The starting design was a nanobody (VHH) modelled against arsenate reductase from Flammeovirga, where it sat across a mostly helical patch and the adjoining loops.

Target sequence: MSLSITKRPVILYDSSCPKQSKFAKDVNLKIADLREIEVNACPISERLLVGILEKMRVKPSSVLINEKSPWYRCFSDDFNEMNDVVLVRTLVDFPSLLKTPIVILDEQVFVDPKEEYLPVEELAY

Starting nanobody: QVQLVESGGGLVQPGRSLRLSCAASGYTVGSYGMAWYRQAPGKQRELVASIASYGRTFYADSVKGRFTISRDNGKNTVYLQMNSLKPEDTAVYYCNVNDSDYWGQGTQVTVSS

Backbone model:
Amino acid sequence: MSLSITKRPVILYDSSCPKQSKFAKDVNLKIADLREIEVNACPISERLLVGILEKMRVKPSSVLINEKSPWYRCFSDDFNEMNDVVLVRTLVDFPSLLKTPIVILDEQVFVDPKEEYLPVEELAY
Amino acid sequence: QVQLVESGGGLVQPGRSLRLSCAASGYTVGSYGMAWYRQAPGKQRELVASIASYGRTFYADSVKGRFTISRDNGKNTVYLQMNSLKPEDTAVYYCNVNDSDYWGQGTQVTVSS
Repeated sequence: MSLSITKRPVILYDSSCPKQSKFAKDVNLKIADLREIEVNACPISERLLVGILEKMRVKPSSVLINEKSPWYRCFSDDFNEMNDVVLVRTLVDFPSLLKTPIVILDEQVFVDPKEEYLPVEELAY
Repeated sequence: QVQLVESGGGLVQPGRSLRLSCAASGYTVGSYGMAWYRQAPGKQRELVASIASYGRTFYADSVKGRFTISRDNGKNTVYLQMNSLKPEDTAVYYCNVNDSDYWGQGTQVTVSS
């Protein structure tokens, strides 16, 4: 049984970063009904983070970790030992640790993608 | 609406102690990560201490062993106990919740002989 991450396309991004804000605008022009989530403005949903982890289960958790976060060295020795529950709570507590932008489209998770690699034509049909 | 109010700063001599308080509204202390930052004149704001929602703490090397972060969920308040204060600890101290963009006015700590 496959669980849906979201009903709508989603972008998670850091709106304090001009590059990410521009990316979010560009993606919004190509993807109808895009839900924008500013990770720097409101707590990230635990349910959403769990869904992202489930879709990326076979990949190292480091794919989701922003090594440029001021919090990275506070936790860097621990990420390999964290279970998913602690990892989710850590990302909720310190959202700059989450690598952004993240696009969720058609039950696929794209971490820090280039715009041209998004499968936007799948929504048109 | 999130509001964070720092207090407890002051002018003290080197070697003395101060306890800073951060009263929060609009967030429940203990439900999210909390941190203390400081900013000295002409410098960038720097992380001093943090406490995760699950209780893990972190301290900057410059304050490790001298400062202690703690929280009282019943008072919805986070504390920074600062012992053995040095002139280089002089700064405006800010608390922050959830690595957010919300910042209070801060509280001035001045350590001078």

None of these nanobodies was made or assayed, so every structure and outcome here is a prediction. Residues are numbered sequentially along each chain, not by an antibody scheme.

In the middle of the site, the binder's S31, G33, S53 and N98 formed a hydrogen-bond network with target R89, V92 and D93. CDR2 covered the surface from target C74 to F94, while the binder's A35, Y37, L47, S50 and D99 gathered around target W71. At another edge, Y27 and Y32 of CDR1 rested on target P43. Each round tried one mutation on the best design so far, called the reference.

## Round 1: N98R

N98R, in CDR3, was predicted to be harmless but no improvement, so the reference stayed. The asparagine had hydrogen-bonded to the backbone of target V92 and D93, whereas arginine lay against target C42 and P43. Neighbouring binder D99 also lost its packing on target F94 and its bond to the target S96 backbone. The new packing may have roughly offset those losses.

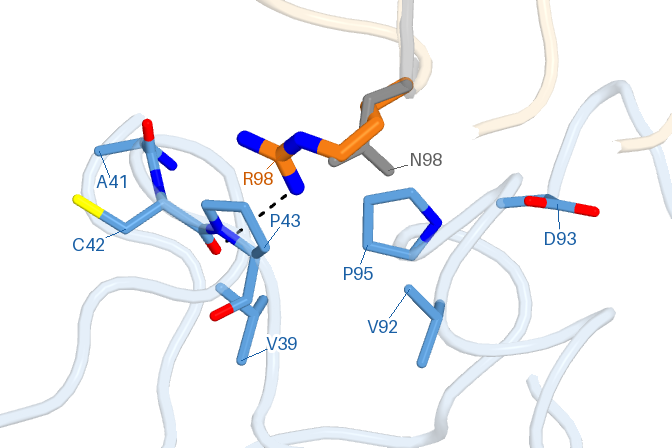
N98R, with the old side chain in gray, the new one in orange, and target residues including C42, P43, V92 and D93 in blue. Only one of the repeated predictions is pictured each time, with dashes for its possible hydrogen bonds; some don't hold up in repeat predictions, and the text doesn't count them.

## Round 2: R56Y

R56Y, in CDR2, was strongly disfavored by the calculation. Arginine had formed a salt bridge with target D78, bonded to the backbone of target C74 and leaned on target F75. The variant could not be placed reliably. Tyrosine offers packing surface, but its rigid, neutral ring probably could not stand in for a long, flexible cation.

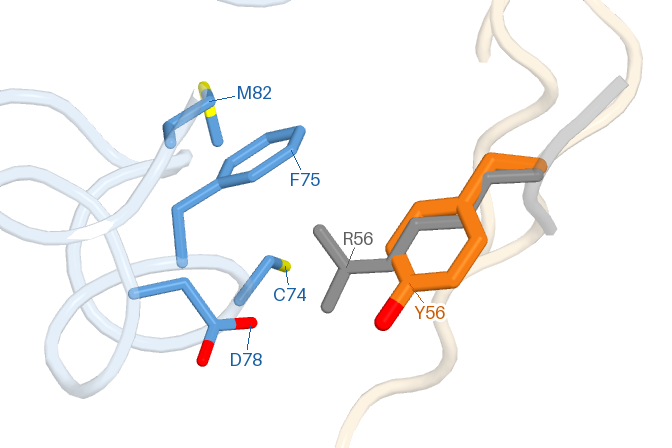
R56Y beside target C74, F75, D78 and M82.

## Round 3: S53Y

S53Y, also in CDR2, was predicted to be very harmful. Serine had hydrogen-bonded to target R89 and D93, with its backbone also engaging D93. No dependable binding geometry emerged with tyrosine, whose ring was likely too bulky for this close polar arrangement.

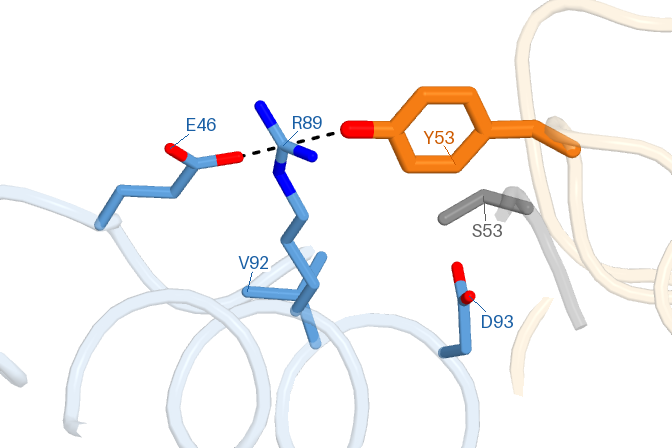
S53Y with target E46, R89, V92 and D93.

## Round 4: Y54K

The calculation strongly disfavored Y54K, one step along CDR2. Tyrosine had lain against target V86 and R89 and hydrogen-bonded to target T90. With lysine, the nanobody's position became uncertain. Losing the flat ring and bringing a positive charge near target R89 were both plausible causes.

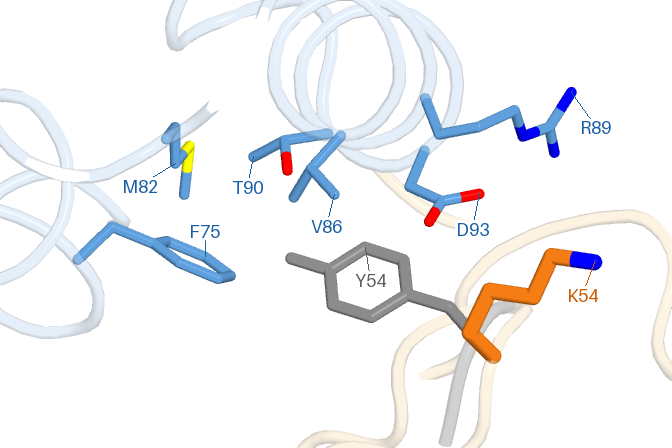
Y54K, laid onto the earlier design's pose, near target V86, R89 and T90.

## Round 5: R56N

R56N was predicted to be harmful. The CDR2 arginine had reached target C74, F75 and D78, but the asparagine variant gave no trustworthy complex. Asparagine can still donate hydrogen bonds, so this and the tyrosine result suggested that arginine's reach, its charge or both mattered.

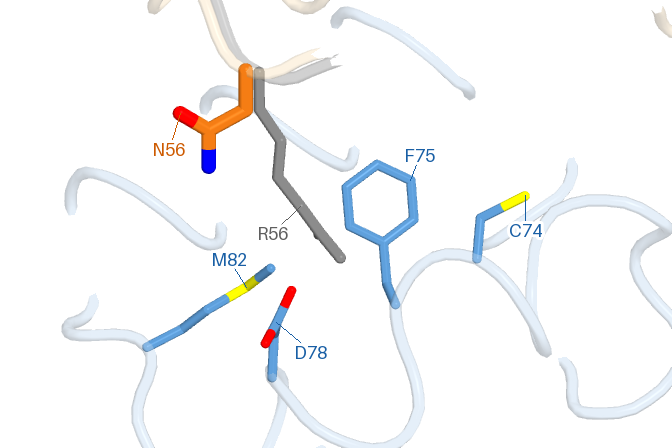
R56N beside target C74, F75, D78 and M82.

## Round 6: S50Q

S50Q, at the start of CDR2, was heavily disfavored by the calculation. Serine had sat directly against target W71, and with glutamine the nanobody had no well-defined placement. The longer polar side chain may have taken space that the tryptophan needed.

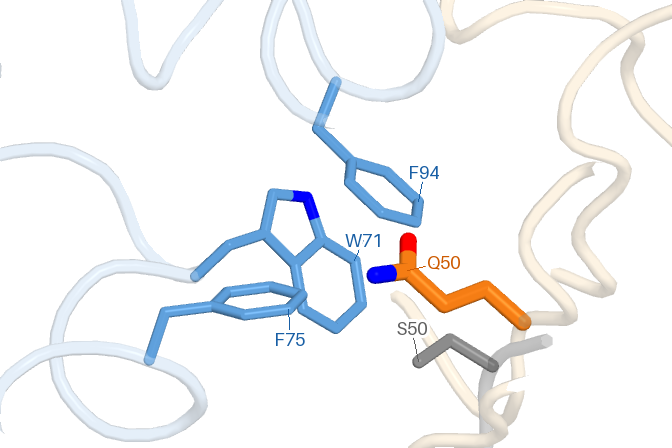
S50Q with target W71, F75 and F94.

## Round 7: A52R

A52R was predicted to do considerable harm. The methyl group of this CDR2 alanine had touched target F94, whereas the arginine variant could not be docked with confidence. A large charged group was probably hard to accommodate against so close a hydrophobic surface.

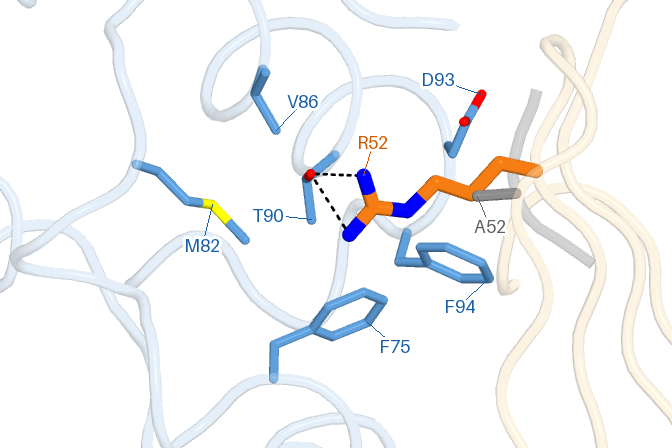
A52R among target residues including F75, T90, D93 and F94.

## Round 8: S100T

The calculation disfavored S100T, in CDR3. Serine had only grazed target N40, yet adding a methyl group left the complex uncertain. The contacts did not explain this, although threonine's branching might have altered the loop's shape.

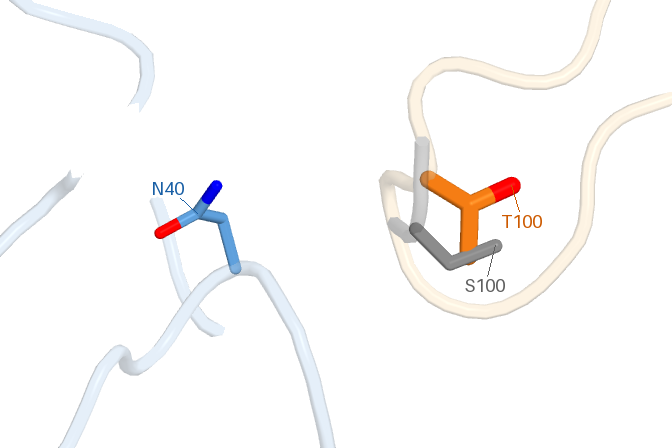
S100T near target N40.

## Round 9: M34A

M34A, in CDR1, was predicted to be helpful and became the reference. Methionine and alanine alike made only marginal contact with target F94, so direct contacts did not account for the gain. This position usually points into a nanobody's core, and a smaller residue may have let the loop settle differently.

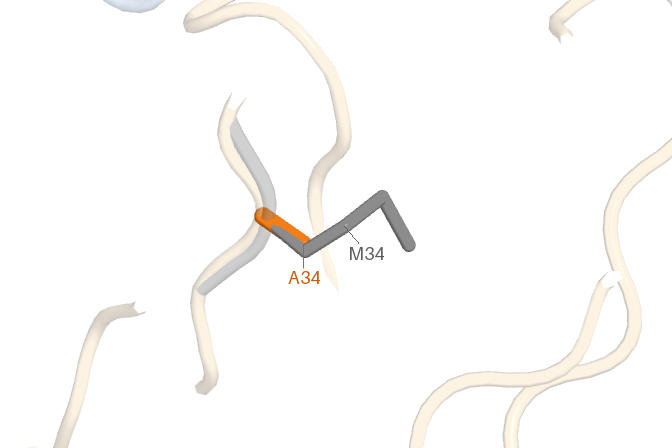
M34A, with no target residue close enough to be drawn.

## Round 10: D99R

D99R, made on the M34A reference, was strongly disfavored by the calculation. This CDR3 aspartate had hydrogen-bonded to target W71 and S96 and nestled against target F94 and P95. Arginine gave no reliable arrangement. Replacing a short acceptor with a long donor of opposite charge probably upset both the bonding and the fit.

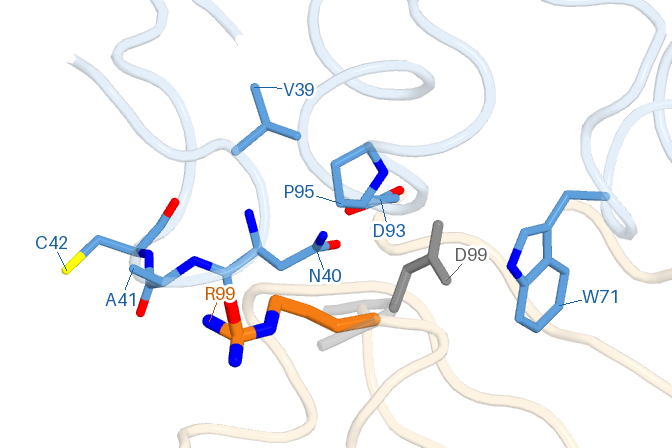
D99R with target residues including N40, W71, D93 and P95.

## Round 11: F58V

F58V, in CDR2, was predicted to be harmful. Both side chains touched target C74, so a lost partner was not the explanation. Valine presumably covered less of that surface than the aromatic ring had.

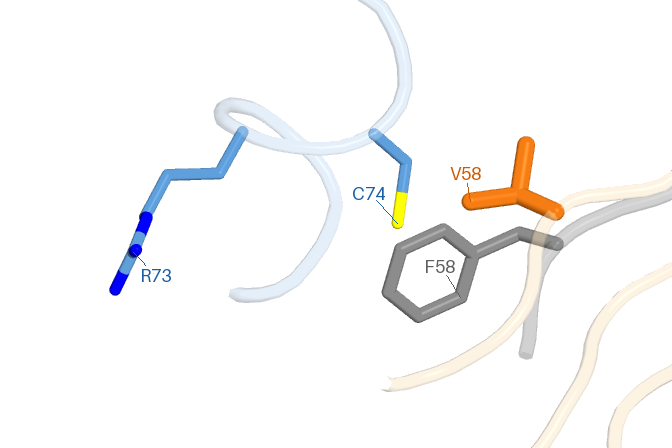
F58V beside target R73 and C74.

## Round 12: N98I

The calculation heavily disfavored N98I. The CDR3 amide had bonded to the backbone of target V92 and D93, and the isoleucine variant found no convincing position. Its branched hydrocarbon could not make those bonds, and it may have lacked the reach that let arginine find other contacts in round 1.

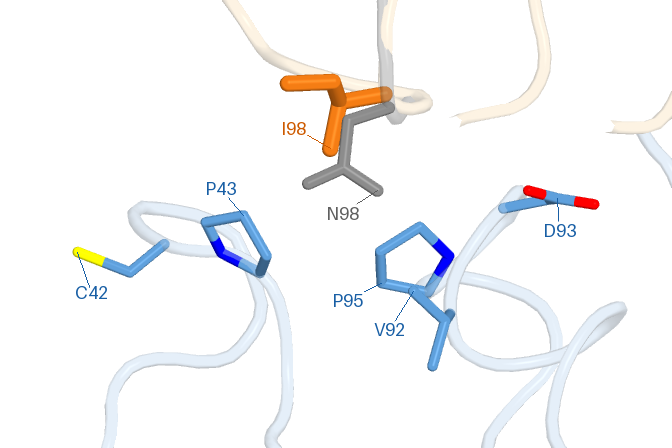
N98I with target C42, P43, V92, D93 and P95.

## Round 13: Y27R

Y27R, in CDR1, was favored by the calculation and joined M34A in the reference. Tyrosine had simply rested on target P43. Arginine kept that contact and added a hydrogen bond to the backbone of target A41. The gain plausibly came from pairing an aliphatic stem, suited to proline, with a donor tip suited to exposed loop backbone.

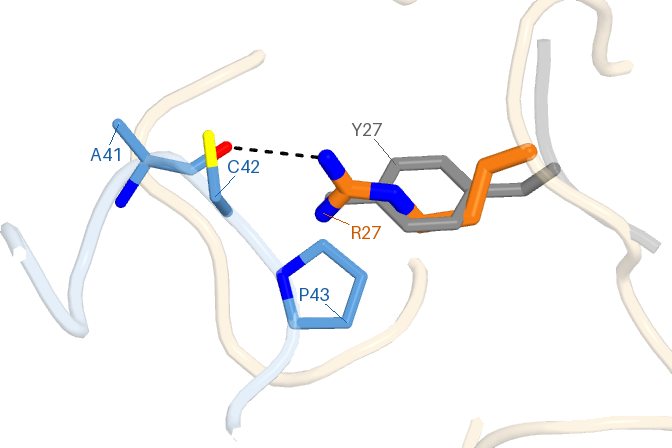
Y27R beside target A41, C42 and P43.

## Round 14: S53D

S53D was predicted to be very harmful. In place of serine's side-chain hydrogen bonds, aspartate formed a salt bridge with target R89, and the backbone bond to target D93 survived. However, the new carboxylate sat close to that of D93, and binder R27 lost its bond to target A41. Repulsion probably outweighed the salt bridge, at a spot where a small neutral hydroxyl had served both charges.

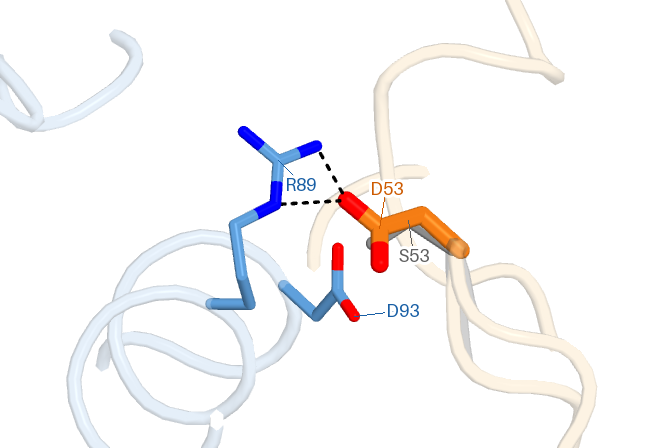
S53D with target R89 and D93.

## Round 15: Y32G

Y32G, in CDR1, was disfavored by the calculation. The ring had spanned target P43 and V92, while glycine merely brushed target R89 and D93. Binder R27 also came off target P43, and binder N98 lost its bonds to the target backbone, suggesting that the tyrosine had helped position its neighbours.

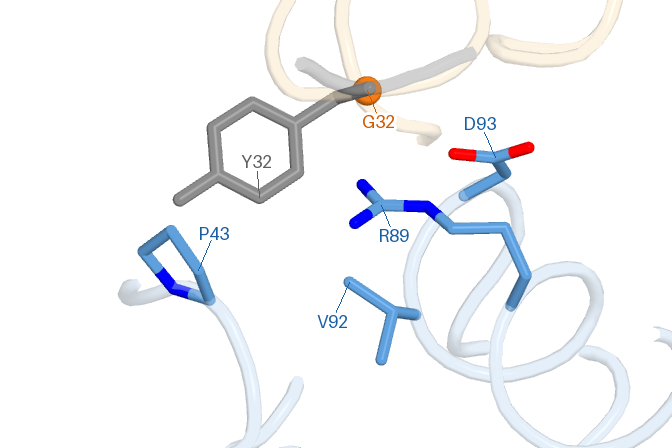
Y32G with target P43, R89, V92 and D93.

## Round 16: N98R

N98R, now on the reference carrying M34A and Y27R, was predicted to be very harmful. Arginine exchanged asparagine's bonds to the backbone of target V92 and D93 for bonds to that of V39 and N40, and lay against target P43 and P95. Binder R27 lost its hold on target A41 and P43, and binder D101 lost its backbone bond with target N40.

The same mutation had been neutral in round 1. The binder's R27 and R98 may have competed for one target loop, although M34A also distinguished the two backgrounds.

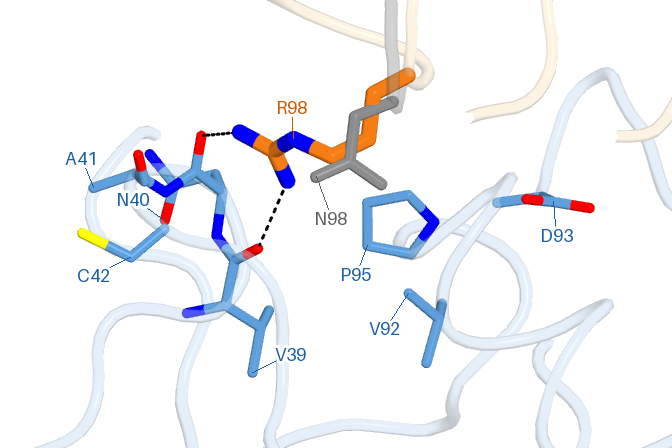
N98R with target residues including V39, N40, A41, V92 and D93.

## Round 17: S50G

The calculation favored S50G, and it was carried into the reference. Unlike serine, glycine scarcely met target W71. Binder D99 lost its hydrogen bond and packing with that tryptophan, but binder F58 gained contact with target F75, and binder D101 no longer sat near the like charge of target D14. Taken with the glutamine result, this suggested that extra room at position 50 let the surfaces settle more comfortably.

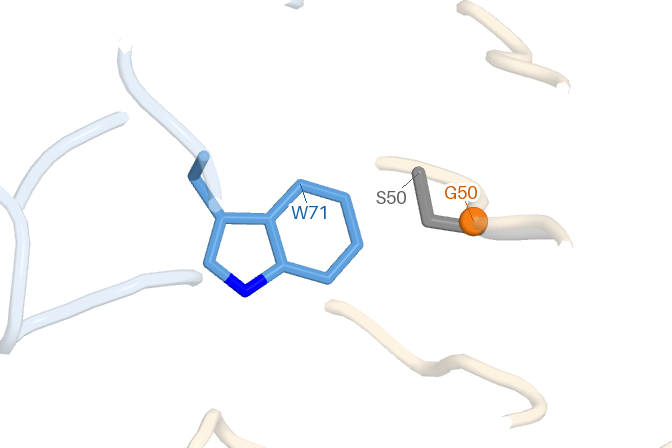
S50G beside target W71.

## The resulting design

The best design carried Y27R, M34A and S50G, and the calculation favored it over the start by a wide margin.

Final nanobody: QVQLVESGGGLVQPGRSLRLSCAASGRTVGSYGAAWYRQAPGKQRELVAGIASYGRTFYADSVKGRFTISRDNGKNTVYLQMNSLKPEDTAVYYCNVNDSDYWGQGTQVTVSS

Its interface was predicted with confidence and kept the central hydrogen-bond network. Target W71 now hydrogen-bonded to binder Y37 and touched binder F58, as well as A35 and L47. Binder R56 retained only its packing against target F75, so its original salt bridge did not appear indispensable.

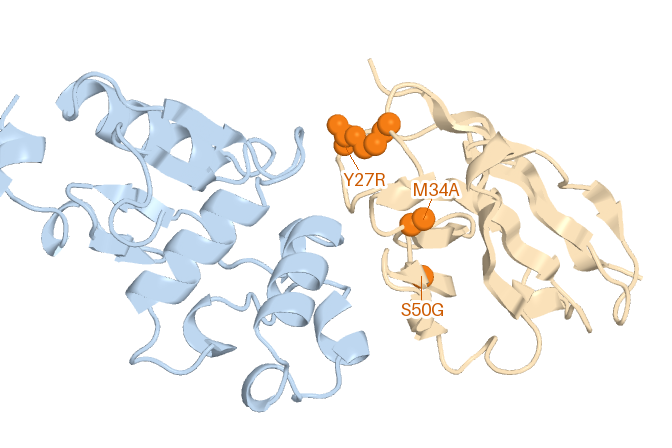
The final complex, with the target in pale blue, the binder in pale orange and the side chains that differ from the start as orange spheres.

## What the predictions favored

At the centre, the predictions favored neutral hydrogen-bonding side chains: serine at binder position 53 for target R89 and D93, and asparagine at 98 for the backbone of target V92 and D93. Bulk or negative charge at 53 was strongly disfavored, as was isoleucine at 98. Arginine at 98 was tolerated only in the starting background.

Around that centre, they favored aromatic rings at binder positions 32, 54 and 58, arginine at 56 beside target F75, and aspartate at 99 facing target S96. Arginine at binder position 27 suited the target's A41 to P43 loop, where it could both pack and hydrogen-bond.

Elsewhere they favored small binder residues: glycine at 50 by target W71, alanine at 52 against target F94 and, for less evident reasons, alanine at 34 and serine at 100. On this computed evidence, the main things to avoid were crowding those target aromatics, stripping the rings from binder positions 32, 54 and 58, reversing the charge at 99, and placing an acid beside target D93.